Redesigning an antibody against a DUF1874 protein

The surface this antibody covered, on a DUF1874 domain-containing protein from Fervidicoccus sp., ran from a helix across several strands to a group of loops and the tail of the chain. It mixed charged side chains with aliphatic and aromatic ones. Every structure and binding outcome here was a computer prediction, with nothing measured.

The target sequence: MAERRRLVILNALPLNSIPLTHFCVDVKRIDTDFLRHLAKEAKSINAEIANYIRHEATVKLLNQLLNLSLEPSSGLYQWREGDRIVVITLKKPIRGQEVSEVKPEDLDIFHVYVSEVCY

The starting antibody Fv: VH: EVQLVESGGGLVKPGGSLRLSCAASGFTLSDHLSNWVRQAPGKGLEWVGRIRSKANGGPTDYAAPVKGRFTISRDDSKNTLYLQMNSLKSEDTAVYYCTTAILNSENGRSIFYWGQGTLVTVSS VL: QSVLTQPPSVSGAPGQRVTISCTGSSSNIGIEPGVYWYQQLPGTAPKLIIYGDGERPSGVPDRFSASKSGPSASLAITGLQAEDEADYYCQSFDVWLGNASVFGTGTKVTVL

The predicted pose of the binder on its target:
């Protein structure tokens, strides 16, 4: 395996991107401090940090929190074994108003483990 | 009944080659992730490498000490896993086990099944 | 190459409780759902004794149990018996290594 490791940032896990007939998904809620740790770890091992979040305000906040220069993305995520996955979503939708700023407390952050081995 | 049976171990000189086999019965090997694990005499367990399921495309991964020298493959028609070992060194002396992760359908948890091992001795 | 740290040995008298620690990191034990445990009697292949979320395979007595907290896991043996004298290994999977297996350094349990 010569492929670069990835820290993948998603707004949702697309189950149809996983080509396995049987697999397990483990989800743990994490905080912003743990997310910073993951990003720092990814940088230290020269892993790719791949963003698939389209929401500009969320990406702006992530760049500030993680000291990154991510771009909003319309790309389609394709899962690979070994991806370290973080799912980030807003806690509540804002009806009838645009959110001009996203704060860390507005986020739900999940570490997602996908594996063909189910323990 | 799930069984894994390793064979092909023996005495080989440094720089030589050896191919180990792991015959699987009671399940379809290509549906699962399988590993080779070794244990040098008097030492602990050391992961050697793996081959992922056919559904995941069958990619292989190797531990640093064996990368470039060892190759894992699978023959689906024989339901058999292989470890090709080239450029053998004295530090490759170990009992070699194959292991396969299989889902227990009753609780949704994977169990690692192990063979009994086959001894490889690399000595002049 | 990642390894999980275990004490080299632990001991106890018959009937006592012993525990074996297994310390990894936030990329394996600290984030993975479970930890696997093996018993290895002299001259034999490793035998799985704990898998999943603390499940025991058929035939493994309930005096074996496991738990985890953060980057550490623990195997407990209660009612220690002579036949428990063996080497014990933990196993986890490291996300930065593509979920490759990582094994503990091994612990010899001695029954006094």

Numbering runs sequentially along each chain. I will mark antibody residues as heavy or light, so unmarked residues belong to the target.

At the start, heavy CDR-H3 lay along the target's tail, from V117 to Y119, while CDR-H2 reached L20, E81 and E116. Light CDR-L1 covered the strand residues around K28, and light W96, in CDR-L3, rested against the helix.

The first variant, heavy S110I + light I31Q, was predicted to lose much of its affinity. Heavy S110 had hydrogen-bonded to the backbone of C118 through both its own backbone and its hydroxyl, while light I31 had leaned on F34 and H111. The variant could not be placed reliably on the target, and either swap might have been responsible.

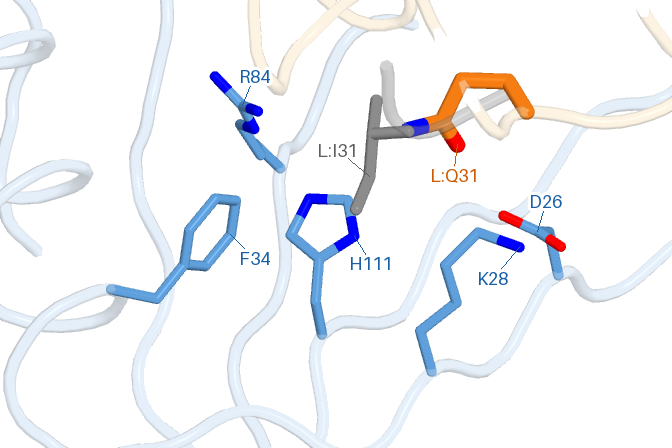
Light I31Q near target D26, K28, F34, R84 and H111, with the old side chain gray, the new one orange and target residues blue. The close-ups each come from a single predicted structure, whose polar contacts are dashed; only those that persist from model to model count as bonds in the text.

For light V95P, there was reason to expect stronger binding. Proline lay against R84 and Y113 just as valine had, so it may have helped by stiffening CDR-L3. In CDR-L1, light S26 let go of the target while light S27 gained hydrogen bonds to E41 and R84. This became the running best.

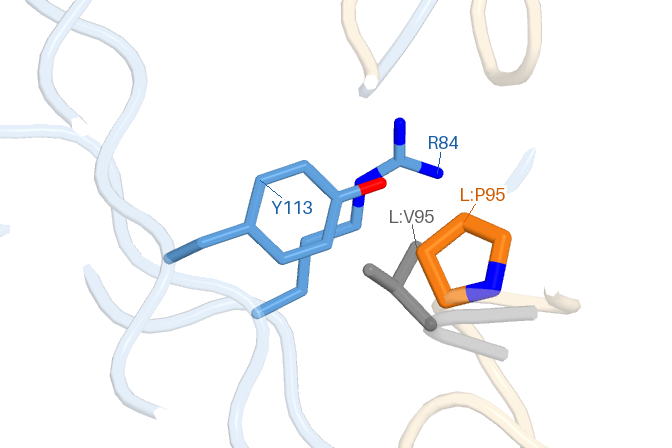
Light V95P beside target R84 and Y113.

Heavy L33A + heavy N56L was evaluated next, and the computed call was favorable. Heavy A33, in CDR-H1, largely withdrew from E116 and V117. Heavy L56, in CDR-H2, gave up a hydrogen bond to E116 but spread across L20, W79, E81 and E116. Leucine plausibly suited that partly greasy patch, though the pair did not isolate its effect. Both swaps were carried forward.

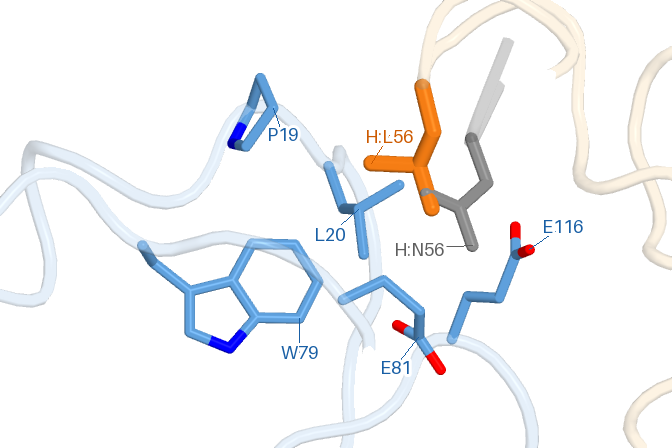
Heavy N56L among target P19, L20, W79, E81 and E116.

With light P33E + light L97V, predicted affinity fell. Light E33 kept the proline's contact with Y119 but brought a negative charge near D26, a likely source of repulsion. Light position 97 only grazed R5 with either side chain. The running best stood.

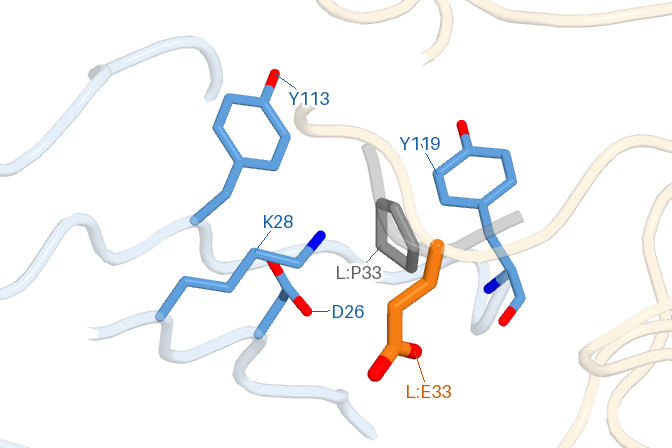
Light P33E near target D26, K28, Y113 and Y119.

Heavy A55W + heavy S110W was expected to make binding far weaker. Heavy A55 had only brushed P19 and L20, whereas heavy S110 had sat tight against C118. No dependable arrangement emerged, perhaps because there was too little room for tryptophan, and the pair was dropped.

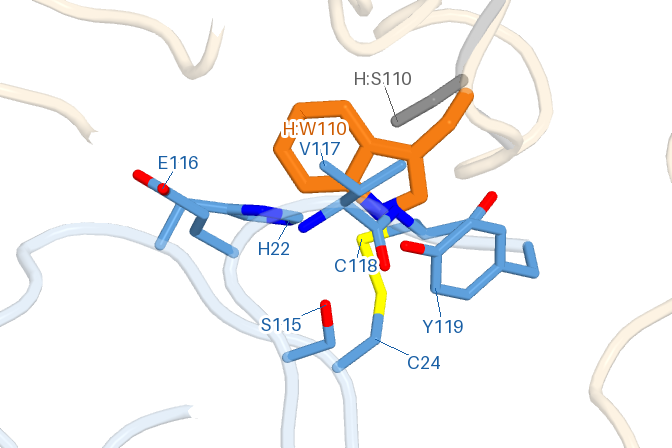
Heavy S110W, overlaid on the earlier pose, near target H22, C24 and S115 through Y119.

On heavy S110F alone, the prediction was strongly unfavorable. Again no trustworthy complex formed, so this position by itself could undo the modelled interface. Phenylalanine, like isoleucine and tryptophan, added bulk and removed the hydroxyl that had bonded to C118, and either change could have mattered. Serine stayed.

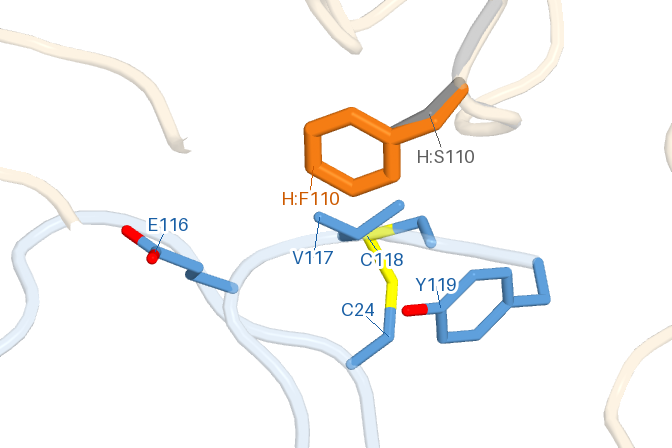
Heavy S110F, overlaid on the earlier pose, near target C24 and E116 through Y119.

When the binder carried light G52L + light G98Q, its modelled affinity dropped. Light L52, in CDR-L2, pressed against Y119, which glycine had scarcely reached, while heavy F112 traded Y119 for V117. Light Q98 merely skimmed R5. Crowding at the tail or lost glycine flexibility might explain the result. Neither swap was kept.

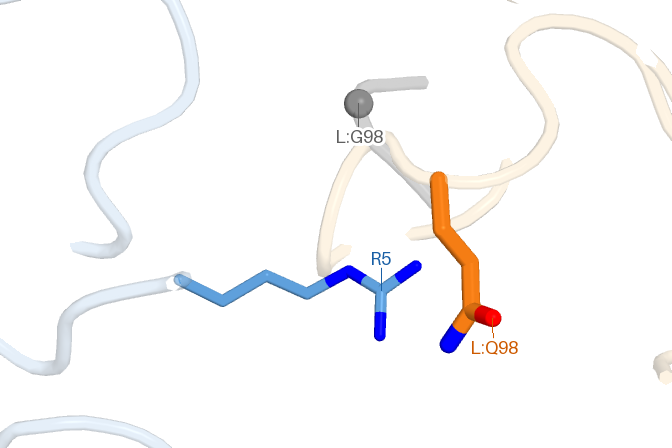
Light G98Q near target R5, with the old binder overlaid on the new pose.

There was reason to expect weaker binding from heavy F112L + light I31K. Heavy L112 hardly reached Y119, where the phenyl ring had rested. Light K31 kept F34 but lost H111 and K28, possibly because the lysines repelled each other. A new salt bridge from light E32 to R84 evidently did not compensate, and the running best held.

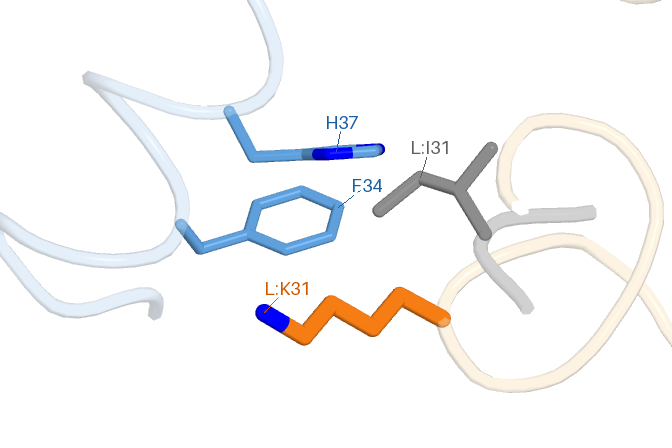
Light I31K near target F34 and H37, with the old binder overlaid on the new pose.

Heavy S53Y + light G52F drew a sharply unfavorable prediction. Heavy S53 had hydrogen-bonded to E116 through backbone and side chain, and light G52 had sat at the edge of Y119. Large rings may have overfilled either spot, but without a credible complex I cannot say which. Both were discarded.

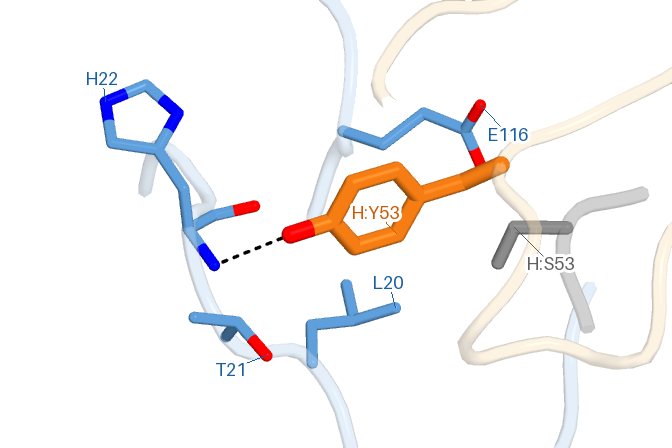
Heavy S53Y near target L20, T21, H22 and E116.

With heavy A33L + heavy L103K, predicted affinity rose. The restored heavy L33 settled against V117 again. Heavy K103, in CDR-H3, kept the leucine's contacts with H22 and C118 and added a hydrogen bond to the backbone of E116. Lysine's greasy stem and polar tip seemed to suit that site, although either swap could have supplied the gain. This became the running best.

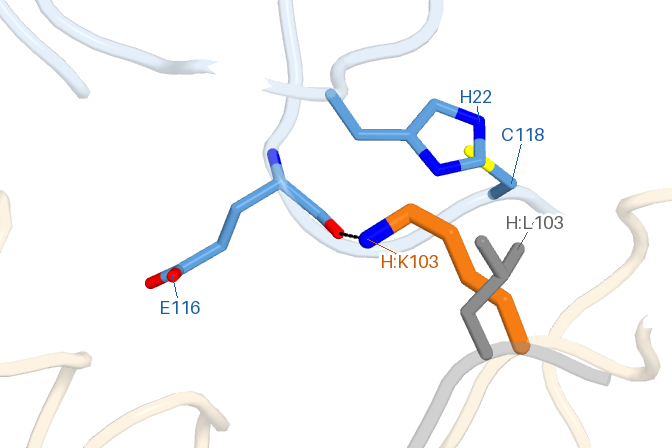
Heavy L103K beside target H22, E116 and C118.

Heavy L56N + light P33Y was expected to bind far more weakly. Heavy N56 hydrogen-bonded to E81 and E116 but lost W79, while light Y33 added Y113 to its contact with Y119. Heavy R50 also came near the like-charged R5. The new contacts apparently did not cover the costs, and the variant was set aside.

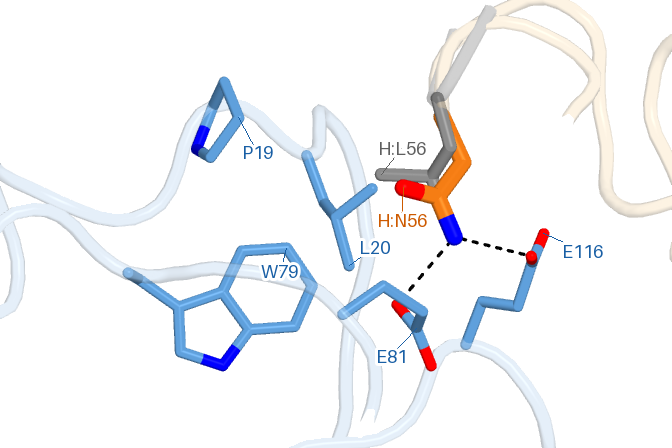
Heavy L56N among target P19, L20, W79, E81 and E116.

For heavy L56N + light I31P, the computed call was strongly unfavorable. This time asparagine retained L20 and W79 and hydrogen-bonded to E81, but it lost E116, as did heavy K103. Light P31 touched K28 and H111, whereas light I31 had by then no lasting contact. The running best was unchanged.

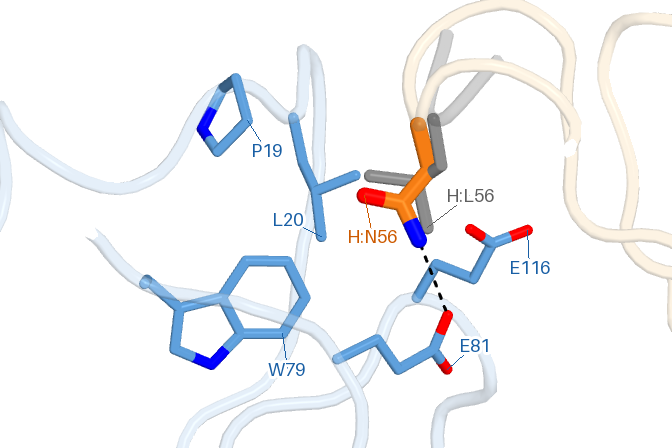
Heavy L56N with target P19, L20, W79, E81 and E116 around it.

Given heavy H32N + light P33Y, the binder's predicted affinity fell. Heavy position 32, in CDR-H1, had no stable hold on the target before or after, and light position 33 stayed against Y119. Light E32 even gained bonds to R84 and H111, so the contacts did not explain the loss. Neither swap went forward.

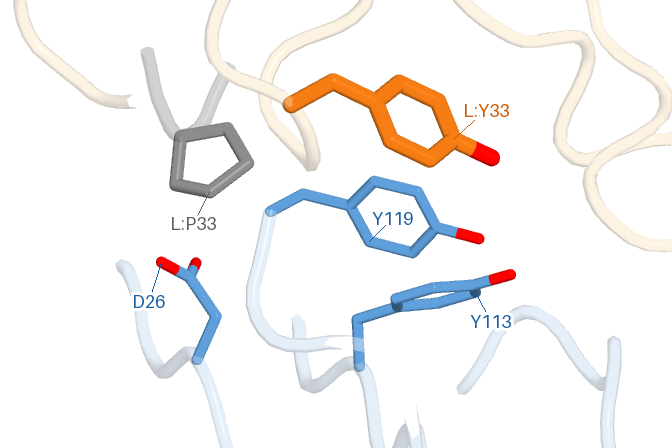
Light P33Y near target D26, Y113 and Y119.

There was reason to expect much weaker binding from light I31P + light P33Y. Light P31 met K28 and light Y33 remained on Y119. Farther away, R5 lost light L97 and lay near heavy R50 and heavy R52, a potentially repulsive setting despite a salt bridge with heavy D61. This pair was also left behind.

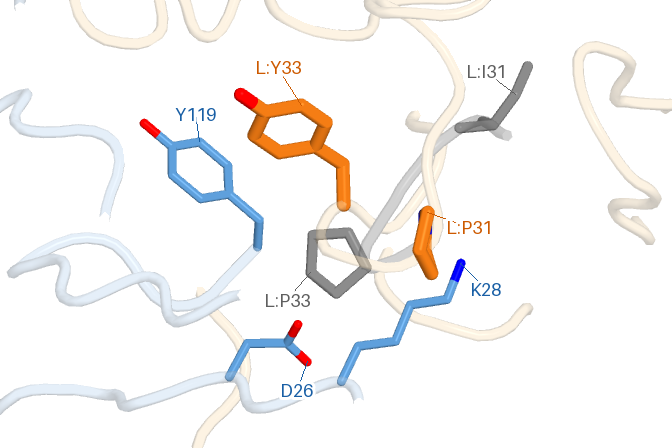
Light I31P + light P33Y near target D26, K28 and Y119.

Light P33Y + light W96L was evaluated, and the prediction was heavily unfavorable. Light W96 had nestled among L7, E41, A42, I45 and R84 and hydrogen-bonded to E41. The smaller leucine held none of these, and the antibody shifted, though light Y33 still met Y119. Losing the indole probably hurt, but other variants with that tyrosine had also fared poorly. The running best stood.

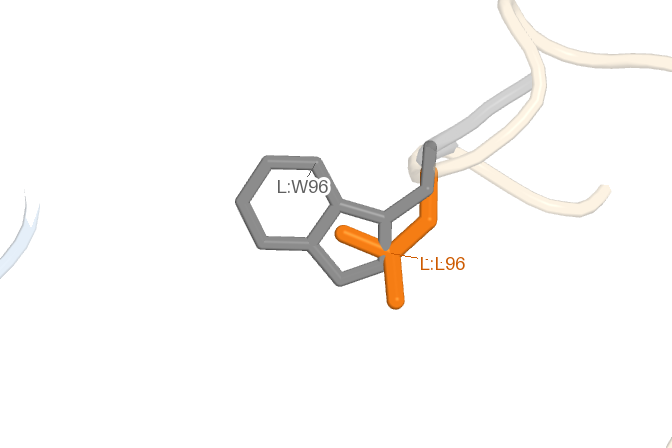
Light W96L, with the old binder overlaid on the new pose and no target residue close enough to draw.

With light I31P alone, predicted affinity held about steady. Neither side chain had a persistent target contact, and the swap was not adopted. Its neutrality suggested that heavy L56N and light P33Y had driven the losses when paired with it.

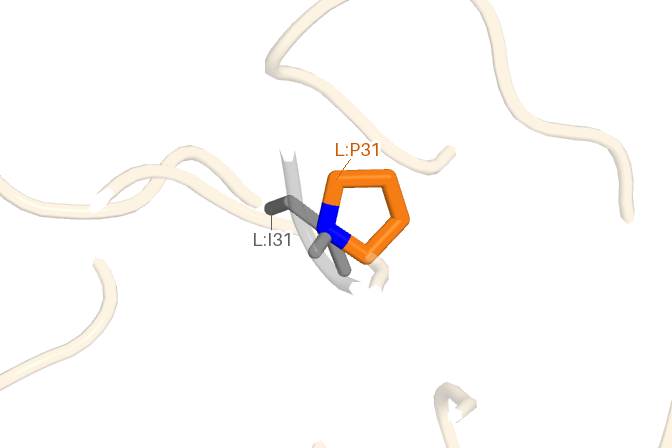
Light I31P, with no target residue close enough to draw.

Light E32F was expected to make binding neither appreciably stronger nor weaker. This CDR-L1 position exchanged a salt bridge with K28 for aromatic contacts with Y113 and Y119, perhaps an even trade. Glutamate stayed.

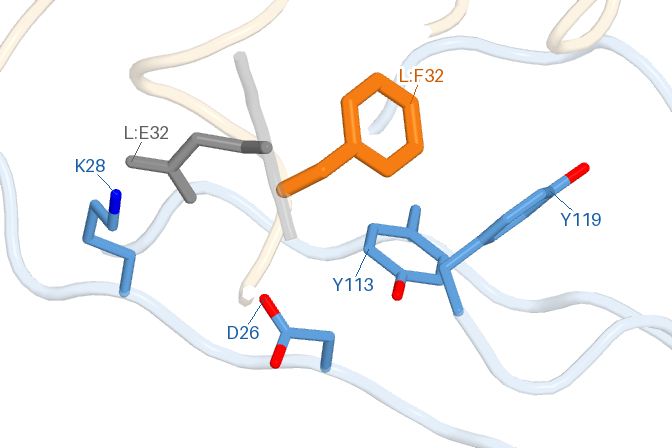
Light E32F near target D26, K28, Y113 and Y119.

The best design overall was therefore heavy N56L + heavy L103K + light V95P, with heavy position 33 back at its original leucine. It was predicted to bind far better than the start, with moderate confidence in the modelled interface.

Its sequence: VH: EVQLVESGGGLVKPGGSLRLSCAASGFTLSDHLSNWVRQAPGKGLEWVGRIRSKALGGPTDYAAPVKGRFTISRDDSKNTLYLQMNSLKSEDTAVYYCTTAIKNSENGRSIFYWGQGTLVTVSS VL: QSVLTQPPSVSGAPGQRVTISCTGSSSNIGIEPGVYWYQQLPGTAPKLIIYGDGERPSGVPDRFSASKSGPSASLAITGLQAEDEADYYCQSFDPWLGNASVFGTGTKVTVL

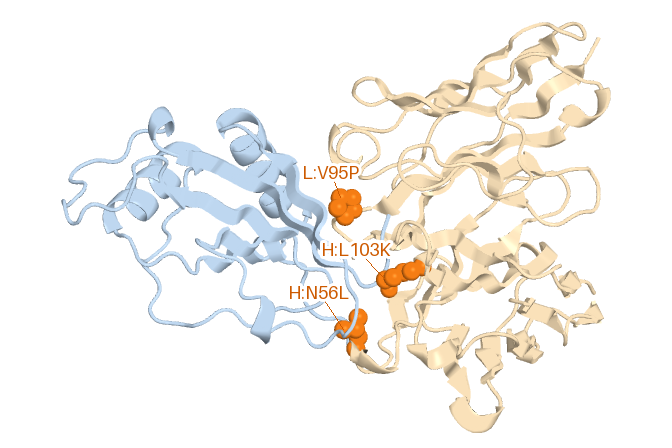
The final complex, with the target pale blue, the binder pale orange and the side chains that differ from the start as orange spheres.

So what did this target want? Along its tail, the predictions favored small hydrogen-bonding residues: serine at heavy 110 against C118 and, less certainly, serine at heavy 53 against E116. Around these they favored leucine at heavy 56 over L20 and W79, and lysine at heavy 103 together with leucine at heavy 33. On the light chain they favored proline at 95 against R84, proline at 33 against Y119 and probably tryptophan at 96 against the helix, while tolerating proline at 31 and phenylalanine at 32. They argued most directly against bulky hydrophobic residues at heavy 110 and, through paired swaps, against asparagine at heavy 56 and glutamate or tyrosine at light 33.